Scientist: The target is FliW, a flagellar assembly factor from Campylobacterales, possibly just one domain of it. The binder is a nanobody of 116 residues. Both are numbered straight along the chain shown, not by an antibody scheme.
Target: MQFELKLPLLGFESIKQMKLTKIDDIFMQLENDTDDNKPSFTLINPFVLKPYEIDIPDSVLALLEINENSNILIFNIVVIHKPLNKSTINFLAPLIFNTDTNTMVQTILDGKAAQNHGMSECIGDFLNQGEAENA
Starting nanobody: QVQLQESGGGLVQPGGSLRLSCAASGDIPRNSPVGWYRQSPGKQRELVATITFVLGTNHVYSVKGRFTISRENAKNAWYLQMNSLKPEDTGVYYCHARVGLKSGSWGQGTQVTVSS

Modelled complex:
Amino acid sequence: MQFELKLPLLGFESIKQMKLTKIDDIFMQLENDTDDNKPSFTLINPFVLKPYEIDIPDSVLALLEINENSNILIFNIVVIHKPLNKSTINFLAPLIFNTDTNTMVQTILDGKAAQNHGMSECIGDFLNQGEAENA
Amino acid sequence: QVQLQESGGGLVQPGGSLRLSCAASGDIPRNSPVGWYRQSPGKQRELVATITFVLGTNHVYSVKGRFTISRENAKNAWYLQMNSLKPEDTGVYYCHARVGLKSGSWGQGTQVTVSS
Repeated sequence: MQFELKLPLLGFESIKQMKLTKIDDIFMQLENDTDDNKPSFTLINPFVLKPYEIDIPDSVLALLEINENSNILIFNIVVIHKPLNKSTINFLAPLIFNTDTNTMVQTILDGKAAQNHGMSECIGDFLNQGEAENA
Repeated sequence: QVQLQESGGGLVQPGGSLRLSCAASGDIPRNSPVGWYRQSPGKQRELVATITFVLGTNHVYSVKGRFTISRENAKNAWYLQMNSLKPEDTGVYYCHARVGLKSGSWGQGTQVTVSS
């Protein structure tokens, strides 16, 4: 699914559109439009990690034309490491998507969010897989 | 603000089954994540299962193979089927949804007790 990027990504200011695709039930891929897949980001659904409660800034609501009836998605960039449980997520800089307008932005949550959300947290600290292994 | 209400908790013997229900007082957009969490005595609230709807596809995640989440969008409801229950599953079970533009909504919780 294609999205118009409403603010430049830091370090990638020439990108105007991105493609969001599913990898599996946990991870997504975000790529530069239909070109050579660069740059490319791995995203994670943060709600599989914790009850990711954030306040979307009013400026983001305005940029993406979000209201109470809008269909939005929230994903976070993950830096993949090996083993996978050592991969890190940036909870402070979510990607917000409006699927009704096909627009997106990355936002940085302000200092109140920093008390509860880290910029580099291990996803293994949240993925609890014990019972299937015990059977 | 949408209100969430859990039902279906109770006392059950080990190996038994329970089905929890969450009913929402208003519409929850299908792209909004919904889930079940639990809190055992002396522990932090932890994820049990979640459903997200992304790009026309449901993404279903459950931390235990014995637990299955399902959703009825037409009823603004989702469910947790718990099978082969063990004493360590005892706790308060909460439903959760990302509702509106700010923080999500939680139910008040339903007690599940697994004891012989």
What does the site look like?

Colleague: Its middle is greasy: target F47, V48, I54, I56, L61, I72 and I74, with a second oily stretch at M1, F3, L20, M28, L73 and F75. Around these sit acidic residues, D24, D25, E53, D55 and E68, plus a few basic ones such as K22 and K50. In the starting design, CDR2 covers the second stretch and CDR3 the middle. Everything here is computed, not measured: the structures are models, and the outcomes come from a model's interface score.

Scientist: Take a double mutant first: R to W at position 98 and L to V at position 101, both in CDR3. R98 rests against target F47 and I74; L101 sits among L61, I66, N67 and E68. What happens?

Colleague: Predicted affinity is about unchanged, so the starting design stays the running best. W98 keeps both of its contacts and adds I54 and I56, while the shorter V101 loses E68. Perhaps the gain and the loss offset each other, since W is large and aromatic and V is smaller than L.

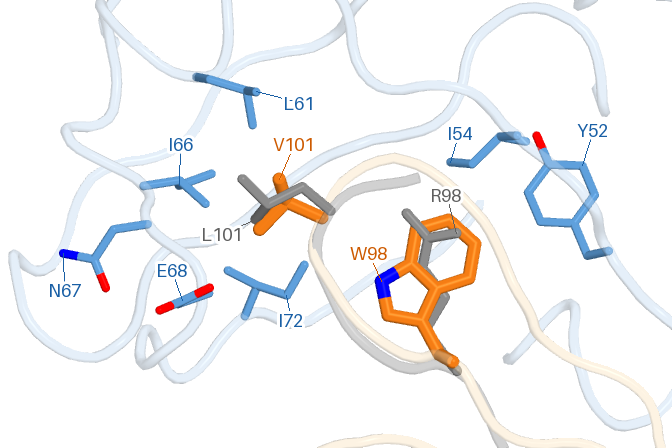
The nanobody mutations R to W at position 98 and L to V at position 101, old side chains gray and new ones orange, near target residues I54, L61, I66, N67 and E68 in blue. These views use one predicted model apiece and draw its polar contacts as dashes; the description keeps to bonds found in a majority of the models.

Scientist: Now P to Q at position 29 in CDR1, with R to K at position 98. P29 only grazes target N71, and R98 is again the arginine beside F47 and I74.

Colleague: This mutant is inferior by the score and is dropped. The model doesn't place either new side chain with confidence, so there are no new contacts to read. K keeps the positive charge of R, so charge alone doesn't explain the drop, and the two mutations can't be told apart.

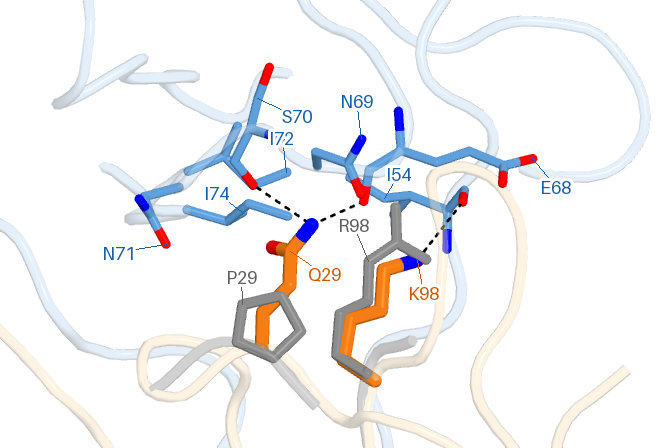
The nanobody mutations R to K at position 98 and P to Q at position 29, near target residues I54, N71, I72 and I74.

Scientist: What about a single mutation, G to E at position 104 in CDR3? That glycine has only a slight contact with target E53.

Colleague: It is expected to hurt, and the running best stands. The pose of the new side chain is uncertain. A likely reason is charge: the mutation brings a negative group towards a target residue that is itself negative.

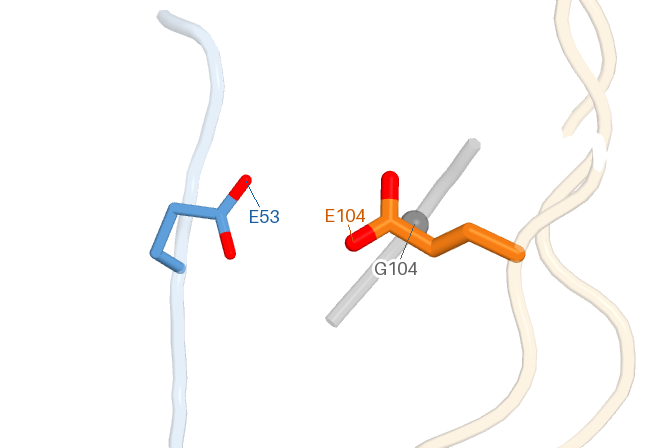
The nanobody mutation G to E at position 104, near target residue E53.

Scientist: Next, T to R at position 50 in CDR2, together with L to M at position 101. T50 lightly meets target F47 and V48, and L101 still lies among L61, I66, N67 and E68.

Colleague: Predicted affinity decreases, so neither mutation is kept. Neither new side chain is modelled confidently. R50 would put a bulky charge beside two greasy residues, which may be the trouble, but the M at position 101 changed too and could share the blame.

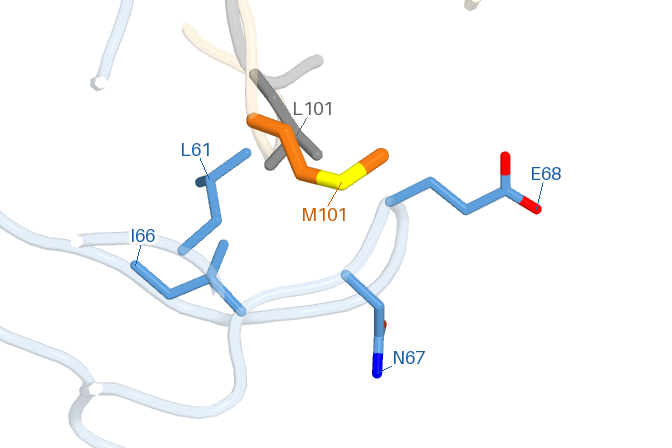
The nanobody mutation L to M at position 101, near target residues L61, I66, N67 and E68.

Scientist: And L to I at position 55 in CDR2? L55 covers target M1, L20 and T21.

Colleague: The score hardly moves, and the running best is unchanged. I55 gives up M1 but holds L20 and T21 and reaches K22. The two side chains are equally greasy and nearly the same size, which probably explains the tie.

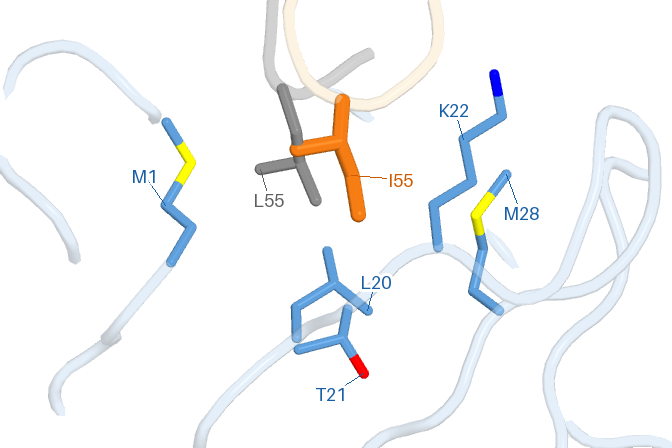
The nanobody mutation L to I at position 55, near target residues M1, L20, T21, K22 and M28.

Scientist: Then two phenylalanines in CDR3: K to F at position 102 and G to F at position 104. K102 has a salt bridge with target D58, a hydrogen bond to the backbone of I56 and contact with D55. G104 just brushes E53.

Colleague: By the score this mutant is far superior, and it becomes the running best with both mutations. F102 now nestles among I54, I56, L61, I72 and I74, and F104 lies against E53. The likely gain is an aromatic ring buried among greasy residues, worth more here than the lysine's polar contacts. The two mutations came together, so the credit is shared.

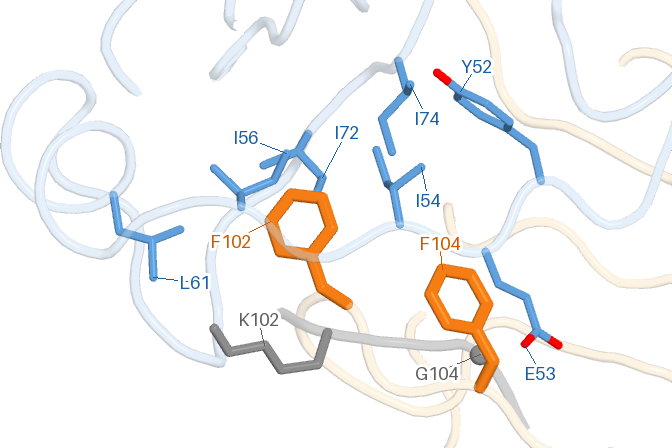
The nanobody mutations K to F at position 102 and G to F at position 104, near target residues E53, I54, I56, L61, I72 and I74.

Scientist: On that background, try N to F at position 31 in CDR1 and T to P at position 52 in CDR2. N31 hydrogen-bonds to target N71, and T52 hydrogen-bonds to N45 while also touching F47.

Colleague: This pair is expected to hurt badly, and it goes no further. No reliable pose emerges for either new side chain. Losing the polar group of N31 may matter, but the contacts can't show which mutation does the damage.

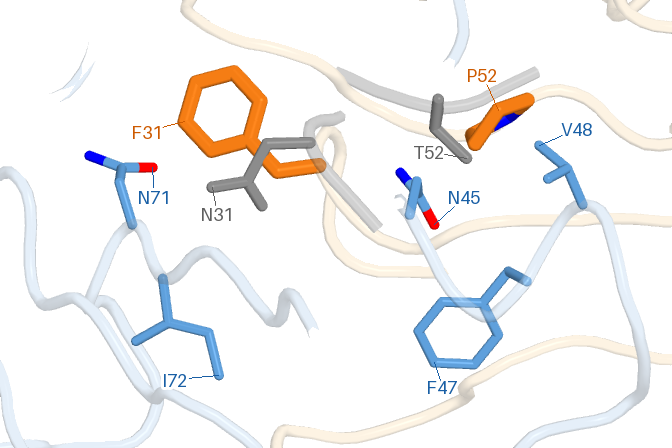
The nanobody mutations N to F at position 31 and T to P at position 52, near target residues N45, F47, V48, N71 and I72.

Scientist: What if CDR2 turns more acidic, with F to E at position 53 and N to D at position 58? F53 has a faint contact with target L73, and N58 has no steady one.

Colleague: Predicted affinity increases, and both mutations join the running best. Their own contacts stay thin: the nanobody's E53 still only skims L73, and D58 comes near K22 and D25. Elsewhere, N31 trades its hydrogen bond to N71 for one to T99. Attraction between D58 and the positive K22 may help, though D25 is negative, and the contacts don't fully explain the gain.

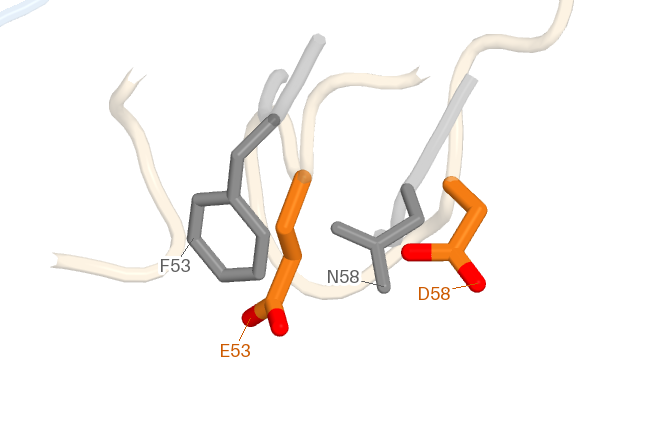
The nanobody mutations F to E at position 53 and N to D at position 58, with no target residue close enough to be drawn.

Scientist: Its neighbor is next: H to K at position 59, also in CDR2. H59 lies against target K22, D25 and M28.

Colleague: It is inferior by the score, so H59 stays. K59 does form a salt bridge with D25, but it also sits close to K22, which carries the same charge, and it loses M28. N31 loses its hydrogen bond to T99 as well. Repulsion from K22 is a plausible reason the new salt bridge doesn't pay.

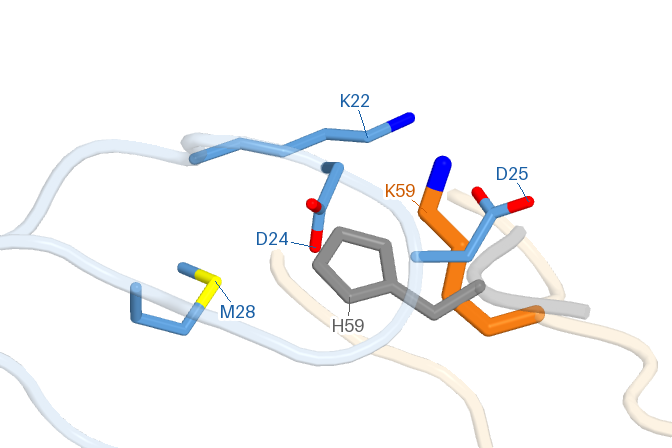
The nanobody mutation H to K at position 59, near target residues K22, D24, D25 and M28.

Scientist: Now two reductions at once: L to A at position 55 and F to G at position 104. L55 covers target M1, F3, L20 and M28, and F104 rests on F47 and E53.

Colleague: Predicted affinity decreases sharply, and the running best holds. A55 keeps only M1, and G104 is left with a glancing contact to E53. H96 also loses its hydrogen bond to E53. Both mutations strip away greasy surface, which probably accounts for the fall, though not for how it divides between them.

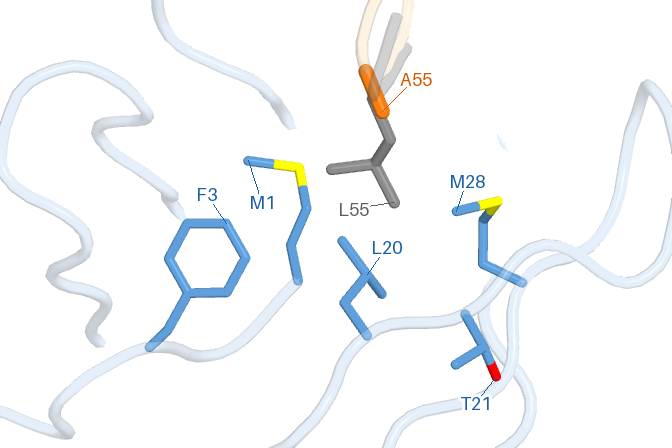
The nanobody mutation L to A at position 55, near target residues M1, F3, L20, T21 and M28.

Scientist: Go the other way at position 55, then: L to F, paired with D to V at position 58. L55 has the same four greasy partners, and D58 is the aspartate near K22 and D25.

Colleague: This mutant is expected to hurt, and neither mutation is carried on. F55 keeps all four partners and adds L73, so contact at that position doesn't explain the result. V58 has no steady contact and no charge to offer K22, and N31 again loses T99. Either change could be at fault.

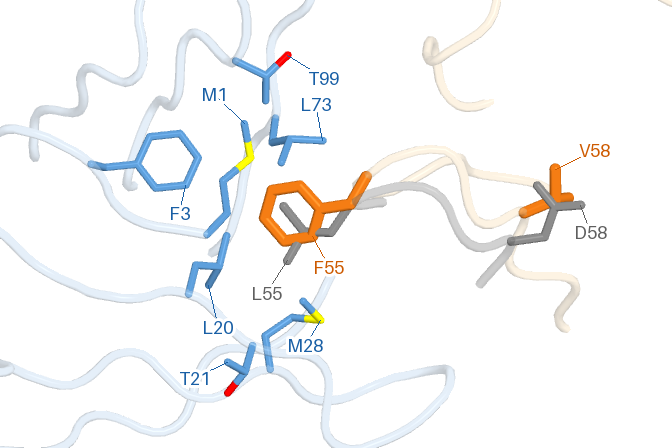
The nanobody mutations L to F at position 55 and D to V at position 58, near target residues M1, F3, L20, M28, L73 and T99.

Scientist: Back to CDR3, with F to M at position 102. F102 sits among target I56, L61, I72 and I74.

Colleague: The two are level by the score, so F102 remains. M102 touches only D55 and I56, a smaller set of neighbors than the ring had. M is also greasy and fairly large, which may be why the swap costs nothing, although the lost contacts would suggest some penalty.

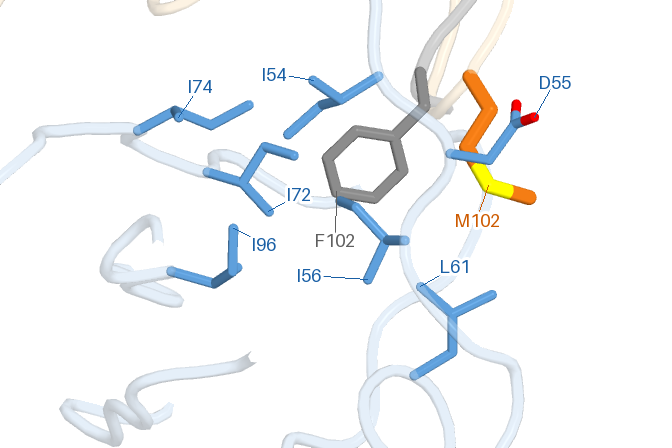
The nanobody mutation F to M at position 102, near target residues I54, D55, I56, L61, I72 and I74.

Scientist: How about T to I at position 52 in CDR2? In the running best, T52 has just a marginal contact with target N45.

Colleague: That is superior by the score, and I52 enters the running best. The new side chain lightly meets both N45 and L73, while L55 loses M28. A greasier residue near L73 may help a little, but contacts this slight don't really explain the gain.

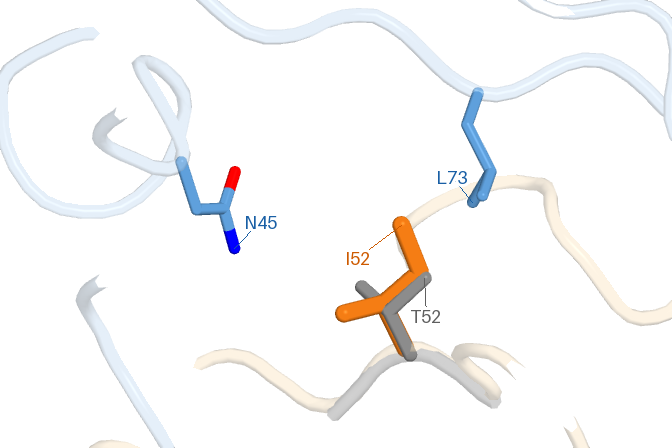
The nanobody mutation T to I at position 52, near target residues N45 and L73.

Scientist: Consider two CDR1 residues with no steady target contact: S to G at position 32 and V to L at position 34.

Colleague: Predicted affinity decreases, and both are left out. The new residues don't reach the target either, but their neighbors suffer: N31 loses its hydrogen bond to T99, V54 loses M28 and L55 loses L20. The effect is probably indirect, perhaps through a more flexible glycine or a bulkier leucine disturbing the loops.

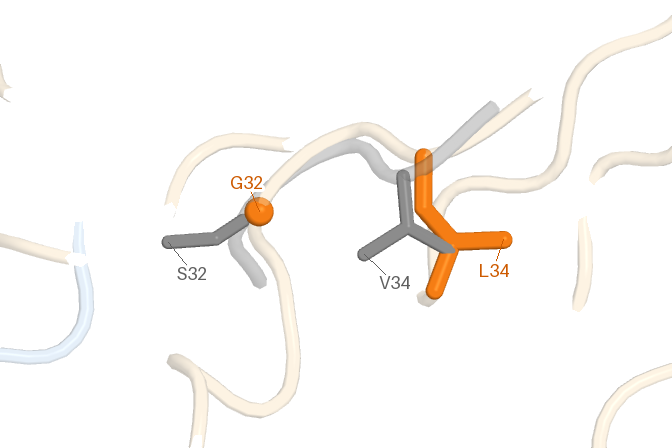
The nanobody mutations S to G at position 32 and V to L at position 34, with no target residue close enough to be drawn.

Scientist: And S to R at position 103 in CDR3? S103 makes no steady contact, but acidic E68 is on the target nearby.

Colleague: There is no real change by the score, so S103 stays. R103 does form a salt bridge with E68, and F104 gains I54. Charged groups give up water to pair, which may cancel most of the benefit.

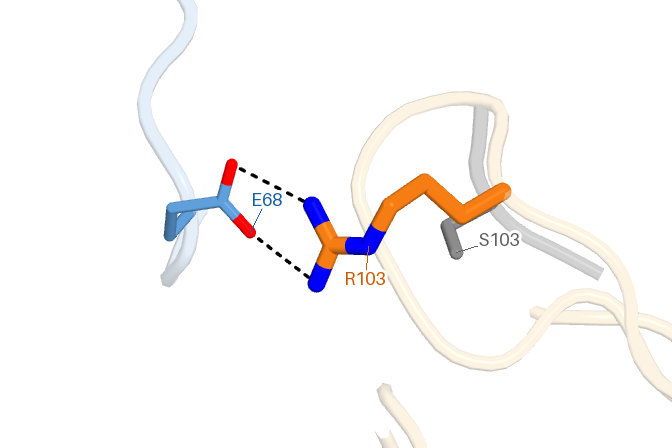
The nanobody mutation S to R at position 103, near target residue E68.

Scientist: One more at position 98: R to D. R98 now hydrogen-bonds to the backbone of target I72 and lies along I72 and I74.

Colleague: It is far inferior by the score, and R98 is kept. D98 has no dependable pose. It is short and negative, so it probably can't replace the arginine's long reach beside those greasy residues.

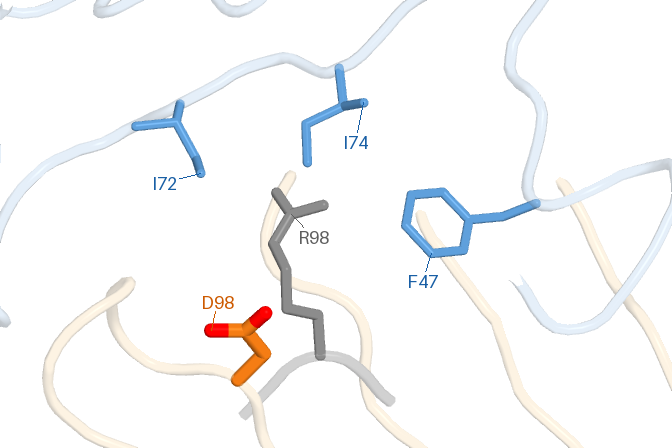
The nanobody mutation R to D at position 98, near target residues F47, I72 and I74.

Scientist: So which design comes out on top overall?

Colleague: The mutant with I52, E53, D58, F102 and F104, which is far superior to the start by the score and has a confidently modelled interface.
Final nanobody: QVQLQESGGGLVQPGGSLRLSCAASGDIPRNSPVGWYRQSPGKQRELVATIIEVLGTDHVYSVKGRFTISRENAKNAWYLQMNSLKPEDTGVYYCHARVGLFSFSWGQGTQVTVSS

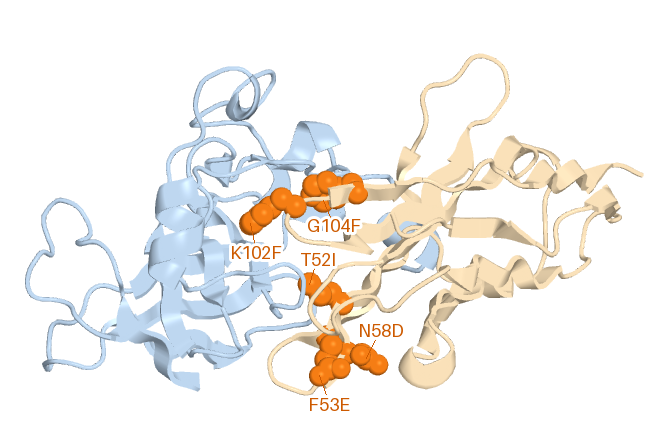
The whole final complex, target pale blue and nanobody pale orange, with the side chains that differ from the start as orange spheres.

Scientist: What does this target want from a binder?

Colleague: The predictions favor greasy side chains over its oily middle. Position 102 is central: F sits among I54, I56, L61, I72, I74 and I96, and M scores as well. F at 104, against F47 and E53, looks useful, but it was only added or removed alongside another mutation; E there is expected to hurt. Position 55 wants a medium-sized greasy residue. L and I score alike, while A and F appear only in inferior pairs.

Around that core, polar residues have specific jobs. N31 reaches T99, and H59 suits the mixed charges of K22 and D25 better than K does. At 98, R is a good choice and W was tolerated in a pair, but D is strongly disfavored. Position 52 accepts I, so its hydrogen bond to N45 seems dispensable. Acidic residues at 53 and 58 are favored as a pair.

What to avoid, by these predictions, is negative charge facing E53, and changes to 32 and 34 that may unsettle the loops. A new salt bridge is no guarantee either: those at 59 and 103 bring no predicted gain.